The starting design was a 69-residue minibinder that lay with its third helix against a largely helical face of 7-cyano-7-deazaguanine synthase from Leptospira borgpetersenii serovar Hardjo-bovis. Nothing was measured in the laboratory; all structures and effects on binding were computed.

Target sequence: MNSRKDKNSKGKNSDTKRKKSSQENDKAVVLLSGGLDSTTCLYQALADGKKIQALSFDYGQKHKIELSYAKKITRQLGISHTIQKLKPELFLGSSLTQKSLRVPKNSLGKEEIPNTYVPGRNILFLSFAVCLAEGTGSNSIYIGVNAMDYSGYPDCRPEFIKTYETAIQLGTKKGNQGSPIKIVTPLQNLSKKEIVLLGNRLQVPFHLTFSCYDPKNRKACGKCDACLLRKKGFQETGVSEK

Starting binder: GKTFYEESLEIAKKAIEQGKSGSEILELLIEVAKRRAKSKKEEIAKALAAIYLTIKAFMEYGNDFSLNN

The predicted pose of the binder on its target:
């Protein structure tokens, strides 16, 4: 009596198209911080039909509370979630990791690389994501980078992503066989307003996202670049954060 | 001949077996990148791959993902 699956698949007689798609490009690694952008990116990967392996990092960042938000979301969605610990001393020189450096307040619109830049962060994050993708048979990596509102961060720019794709081609078995893991950046060219509209359409639970670089007493500070951009996005769209 | 990928993975595996740290392995792979690159752009791409290959080697042959291991 081992054919019960056959009876339960009756409603799937149009299934050849879905099964084929599910088998070929089904799995993705999503870099998930717990913020608005990375969570919207996760929901875009879900809408793309991906089986998701979420990957987060604990590197001593001041906004570490975001990880608890990421955990709530992955638990509710029933998706696999890896949290990789990294030694904080790898990331000295950022106001996100050093207590002696202040997170900028009311600095939105400046064109210089802000001190909230964590040196080499996305280089390392993508490297771990490629390892996880190879180990899980995932064909793509989703990362919520955005160049429109954070053009000051070198590792968020399109030229960095393109260079890293070349590195994947050179440094992986699949890339040397002509089938490299793809980096998908669905938010790259979206303003914060457009990201909020996308998240609303995808039904992102905004109340389970946290976007502050320098939280105080587990609350958003309201004044850092991340807080200001989030506030602007919700104000301009009229979308409720709840 | 061996590709950049094949040579780098072989070097990294050997270095882990010899107890070398992540920093030492990365230095070895950066030298492979410099030697094989025919342009600065190519050198940068290979150096990025060297970071990944160091991490991959520790995932497969080591116990810890630390560049100081």
């Amino acid at each position: 009596m081992n054919s019960r699956k056959d009876k339960n698949s009756k409603g799937k007689n149009s299934d050849t198209k879905r099964k084929k798609s599910s088998q070929e490009n089904d799995k993705a690694v999503v870099l998930l911080s717990g913020g608005l952008d990375s969570t919207t990116c996760l929901y875009q990967a879900l809408a793309d039909g991906k089986k998701i392996q979420a990957l987060s990092f604990d590197y001593g960042q001041k906004h570490k509370i975001e990880l608890s938000y990421a955990k709530k979301i992955t638990r509710q969605l029933g998706i696999s979630h890896t949290i990789q610990k990294l030694k904080p001393e790898l990331f000295l020189g950022s106001s996100l990791t050093q207590k002696s450096l202040r997170v900028p307040k009311n600095s939105l619109g400046k064109e210089e690389i802000p001190n909230t830049y964590v040196p080499g962060r996305n280089i390392l994050f993508l490297s771990f994501a490629v390892c996880l993708a190879e180990g899980t048979g995932s064909n793509s990596i989703y990362i919520g980078v955005n160049a429109m509102d954070y053009s000051g961060y070198p590792d968020c720019r399109p030229e960095f992503i393109k260079t890293y794709e070349t590195a994947i081609q050179l440094g992986t078995k699949k890339g040397n066989q002509g089938s490299p893991i793809k980096i998908v950046t669905p938010l790259q060219n979206l303003s914060k307003k457009e990201i909020v509209l996308l998240g609303n359409r995808l039904q992102v639970p905004f109340h389970l996202t946290f976007s502050c670089y320098d939280p105080k007493n587990r609350k958003a500070c309201g004044k850092c670049d991340a807080c200001l951009l989030r506030k602007k996005g919700f104000q301009e769209t009229g979308v409720s954060e709840k | 001949g061996k590709t950049f990928y094949e040579e780098s993975l072989e070097i990294a595996k050997k270095a882990i077996e010899q107890g070398k740290s992540g920093s030492e392995i990365l230095e070895l792979l950066i030298e492979v990148a410099k030697r094989r690159a025919k342009s600065k752009k190519e050198e940068i791409a290979k150096a990025l791959a060297a970071i990944y290959l160091t991490i991959k080697a520790f995932m497969e042959y080591g116990n810890d993902f630390s560049l100081n291991n």

Along binder helix 3, L48 nestled among target I123, T163 and Y164, while I55 and M59 covered the patch around target F128 and C131. Binder Y52 spanned target S127, V130, C131, G171 and T172 and hydrogen-bonded to target E134, which also formed a salt bridge with binder K56. From helix 1, Y5 rested on target G171 to K173 and N176.

The first design changed I to S at position 44, A to V at position 49 and F to Y at position 65, and was predicted to be deleterious. Binder A49 had sat against target A167, whereas the other two contributed little contact. Valine may have crowded that spot, but the new complex could not be modelled reliably.

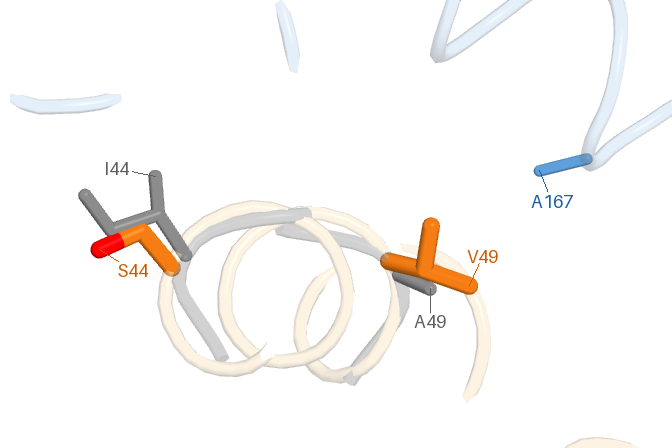
Binder A to V at position 49 and I to S at position 44 near target A167, with the old binder overlaid on the new pose, old side chains gray, new ones orange and target residues blue. In every panel, a dashed line is a polar contact in that particular model; the text counts only contacts that most of the models share.

Changing Y to Q at position 5 and I to M at position 55 was expected to reduce affinity sharply. No dependable pose emerged. Both the ring beside target G171 and the branched side chain on target F128 and C131 had become more flexible residues, and either could have been responsible.

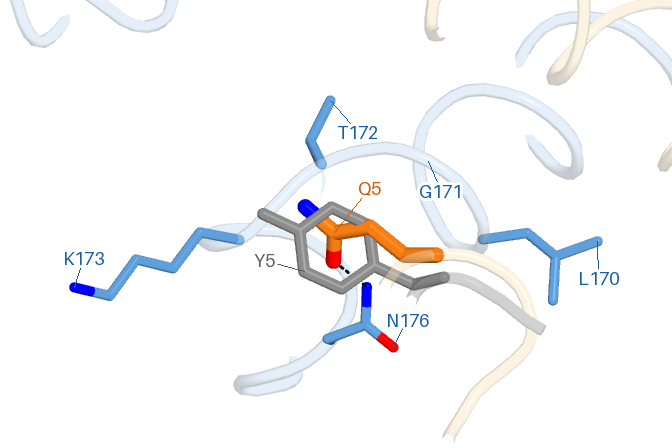
Binder Y to Q at position 5, overlaid beside target L170 to K173 and N176.

With Y to H at position 5 and L to V at position 48, the predicted effect was strongly negative. The binder's placement was again uncertain. Valine may have been too short to reach target I123 and Y164 as leucine had, though its effect could not be separated from histidine's.

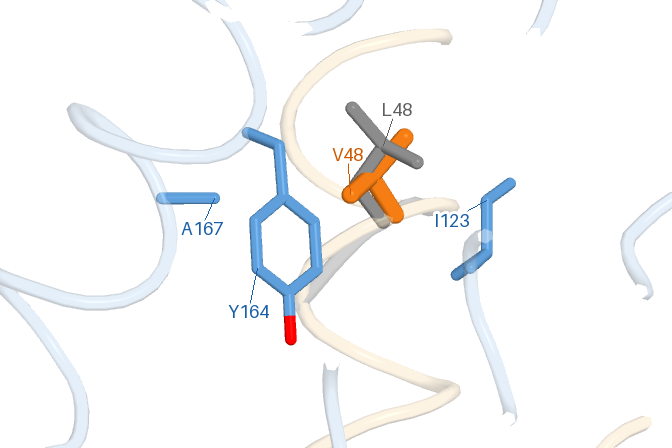
Binder L to V at position 48, overlaid near target I123, Y164 and A167.

A single mutation, A to I at position 45, was predicted to be neutral. This helix 3 residue moved from target T166 to T163 and A167 as the binder shifted. Binder S23 reached target S94 and Q98, but Y5 slid from target G171 to K173 onto L170, so gains and losses plausibly cancelled.

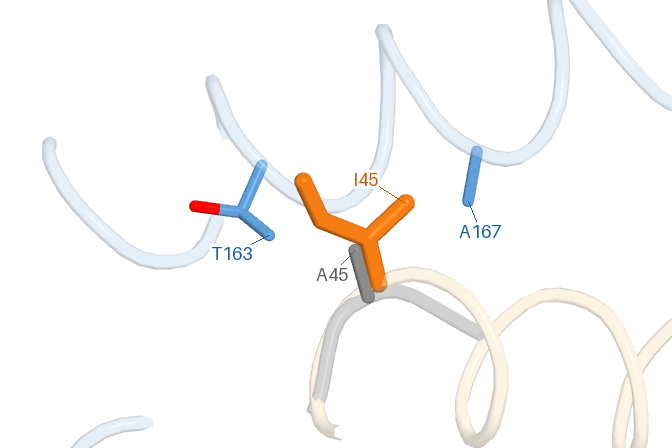
Binder A to I at position 45, overlaid near target T163 and A167.

The next design combined I to V at position 55, K to L at position 56 and S to E at position 66, and was less likely to bind, by the model. It gave no trustworthy pose. Leucine could not keep the salt bridge to target E134, and valine offered less surface to target F128; loop residue S66 had lacked a steady partner. The starting design remained the incumbent.

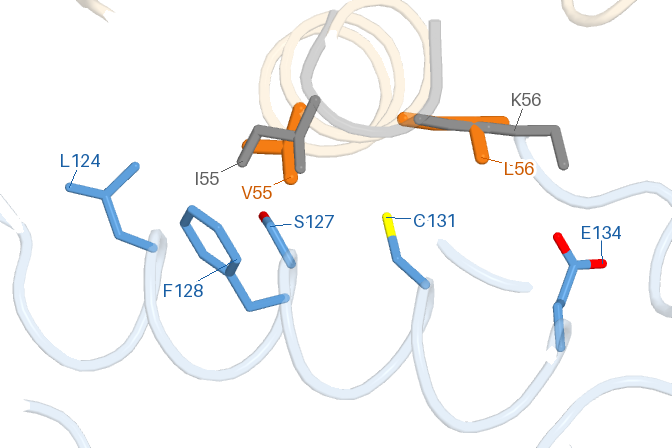
Binder I to V at position 55 and K to L at position 56, with target F128, C131 and E134.

Together, Y to R at position 5, G to A at position 22 and K to M at position 46 were expected to enhance affinity greatly. In a shifted pose, R5 kept the tyrosine's packing partners and added a hydrogen bond to the backbone of target G171. Arginine suits such a site, having a long stem for packing and a tip that donates hydrogen bonds. Binder A22 made no steady contact but may have stabilized helix 2, and M46, like the lysine, only grazed target L170. The credit could not be divided, and all three were carried forward.

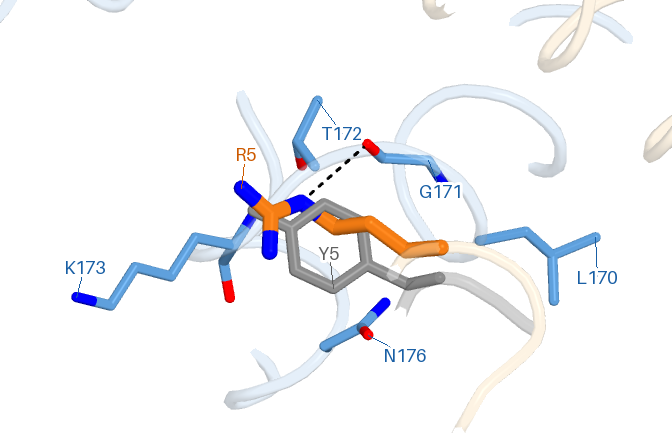
Binder Y to R at position 5, with target L170 to K173 and N176.

On this new incumbent, A to L at position 45, I to V at position 55 and L to V at position 67 were expected to hurt. Each added a target contact: L45 with A167, V55 with S127 and V67 with Q84. However, binder L48 left target I123, T163 and Y164 for A167, a loss of packing that may have outweighed those additions.

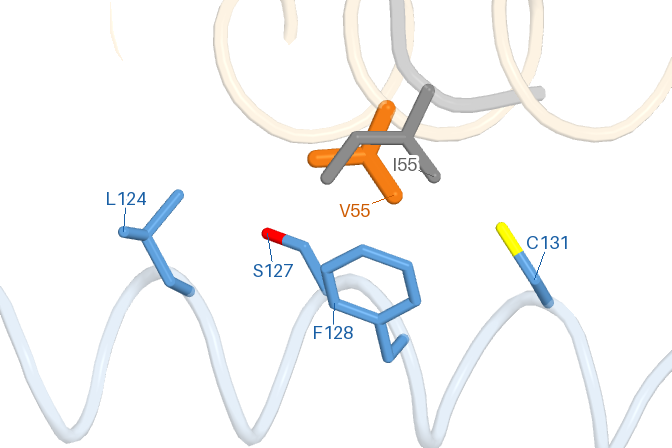
Binder I to V at position 55, with target L124, S127, F128 and C131.

In the binder's tail, S to T at position 66 and N to E at position 69 left predicted binding about the same. Neither position had been engaged; now T66 touched target K85 and E69 paired with target K87. Such contacts may barely repay the cost of ordering a loose tail, and the mutations were not kept.

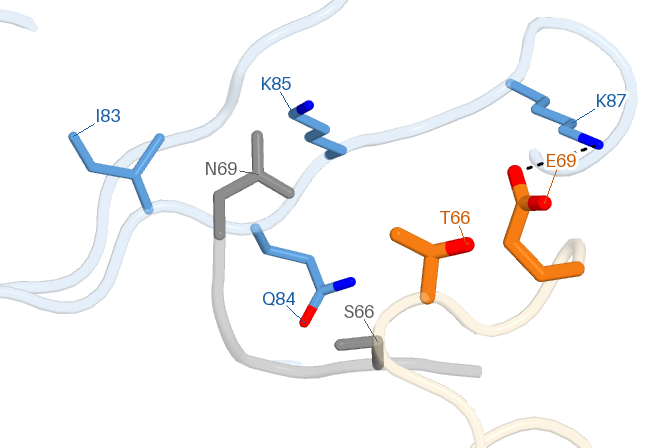
Binder S to T at position 66 and N to E at position 69, with target K85 and K87.

Mutating E to L at position 60 was predicted to be beneficial, and this design became the incumbent. Neither side chain made steady target contact, although binder K56, one helical turn away, gained packing against target C131. The effect was presumably indirect: leucine may have steadied helix 3, or removing a negative charge may have eased the approach to target E134.

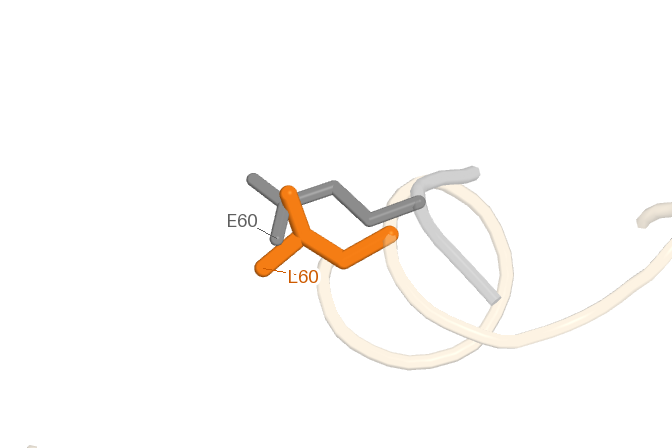
Binder E to L at position 60, with no target residue near enough to draw.

For A to K at position 45, the predicted effect was large and negative. Lysine kept target T166 and added A167, but the binder moved, separating its L48 from target F160, L26 from target L96 and T3 from target N176. Since isoleucine had been tolerated here earlier, charge or length seemed a likelier cause than bulk alone.

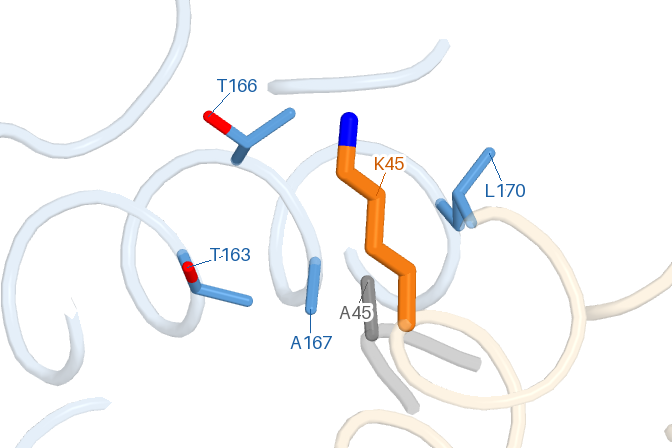
Binder A to K at position 45, with target T163, T166, A167 and L170.

A design with R to Y at position 5, E to Y at position 43 and I to V at position 44 was expected to reduce affinity. Previously unengaged, position 43 now hydrogen-bonded to the target S100 backbone, and V44 met target P114. Against that, the hydrogen bonds from binder R5 to target G171 and binder T3 to target N176 disappeared, suggesting that the hold of helix 1 mattered more.

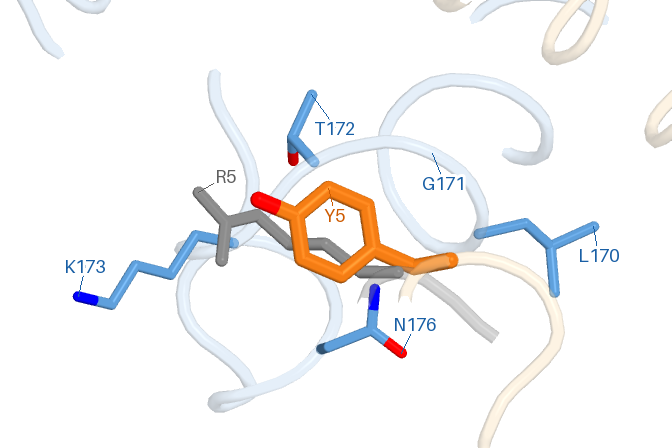
Binder R to Y at position 5, with target L170 to K173 and N176.

Changing F to V at position 4 and L to I at position 48 made the design much less likely to bind, by the model. Binder F4 had only brushed target L170, and valine had no steady partner. As the pose shifted, I48 retained target Y164 and gained A167 but lost I123, F160 and T163. Branching nearer the backbone may have fitted this pocket less well.

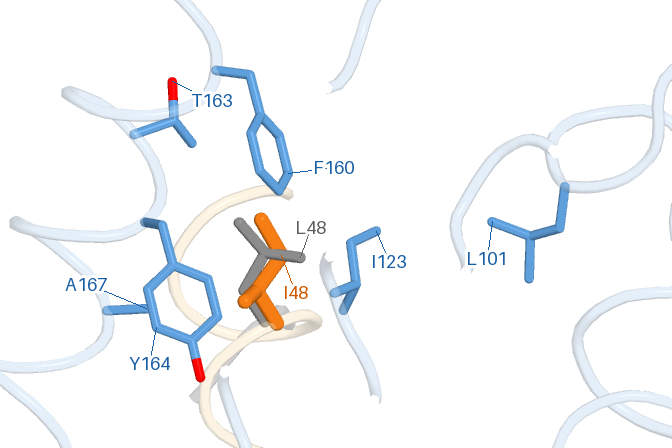
Binder L to I at position 48, overlaid among target I123, F160, T163, Y164 and A167.

When L to I at position 48 came with A to R at position 47 and N to D at position 68, the result was predicted to be neutral. Here I48 contacted target L101, T163, Y164 and A167. At two formerly idle positions, R47 hydrogen-bonded to the backbone of target K99, S100 and R102, and D68 formed a salt bridge with target K87. These may have offset a cost of isoleucine, or losing binder F4 may have driven the previous decline. The incumbent stayed.

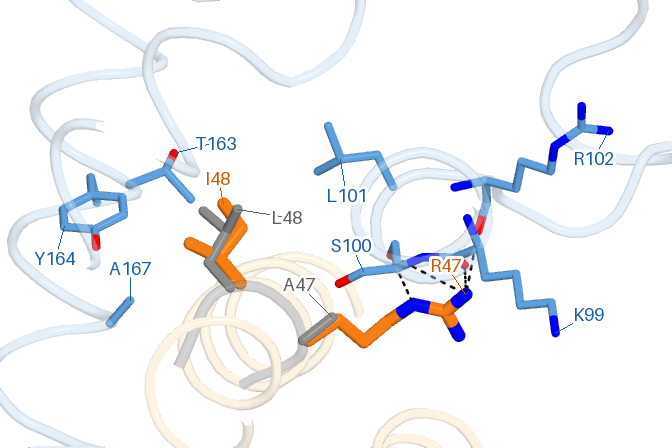
Binder L to I at position 48 and A to R at position 47, overlaid near target K99 to R102, T163 and Y164.

The pair E to D at position 27 and E to Y at position 43 was expected to help, and both were carried forward. Binder E27 had merely skimmed target K99, whereas the shorter aspartate hydrogen-bonded to target S94 and S95. The pose shifted, bringing its helix 2 neighbours A22 and S23 against target F91 and G93, respectively. Binder Y43 made no steady contact, so aspartate seemed the likelier contributor, though it was never tried alone.

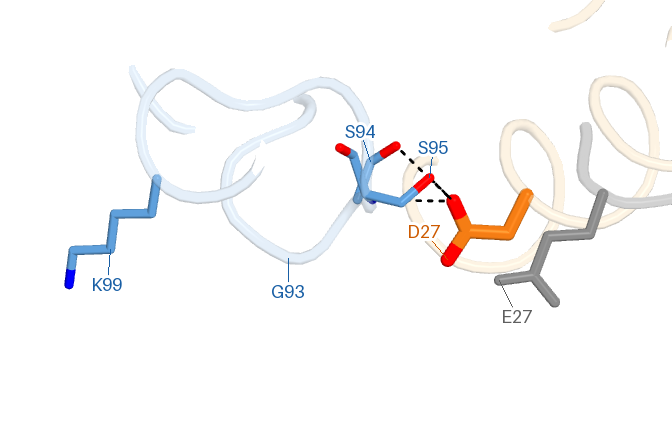
Binder E to D at position 27, with target G93, S94, S95 and K99.

Combining R to Y at position 5, K to E at position 40 and I to V at position 44 was predicted to be deleterious. Binder position 40 stayed unengaged, and 44 still only grazed target T163. Tyrosine preserved the packing, but the hydrogen bonds to target G171 and N176 vanished again, and binder S23 left target G93. This pointed to a preference for arginine, although both returns to tyrosine had also carried V44.

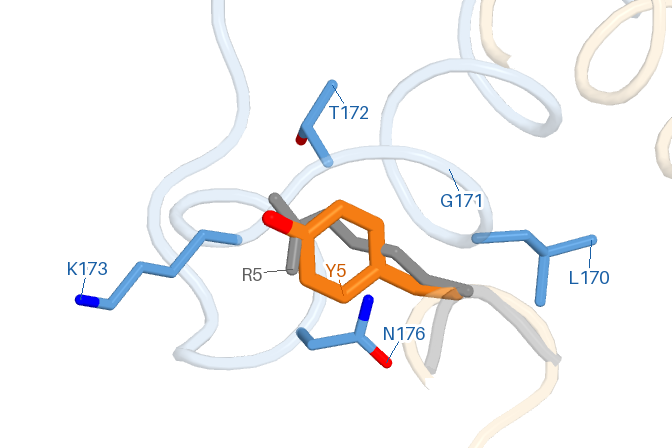
Binder R to Y at position 5, beside target G171, T172, K173 and N176.

The best design overall therefore carried R5, A22, D27, Y43, M46 and L60. Its interface was modelled with confidence, and it was predicted to bind far better than the start.

Final binder: GKTFREESLEIAKKAIEQGKSASEILDLLIEVAKRRAKSKKEYIAMALAAIYLTIKAFMLYGNDFSLNN

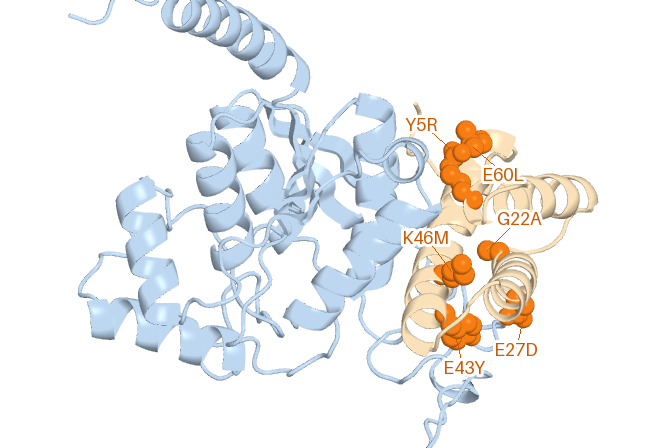
The final complex, with the target pale blue, the binder pale orange and the mutated side chains as orange spheres.

For this target, the predictions favored a hydrophobic helix 3 face: leucine at binder position 48 in the pocket of target I123, F160 and Y164, isoleucine at 55 against target F128, and Y52 and K56 as polar partners for target E134. On the flanks, they favored arginine at 5 to reach the target G171 backbone, and small or short residues at 22, 23 and 27 to fit the target loop from L90 to S95, nonpolar at 22 and hydrogen-bonding at the other two. Leucine was preferred to glutamate at 60 despite making no steady contact. The clearest thing to avoid was lysine at 45. Designs that shortened 48 or 55 or removed the charge at 56 also fared worse, always alongside other mutations, and extra tail contacts brought no predicted gain.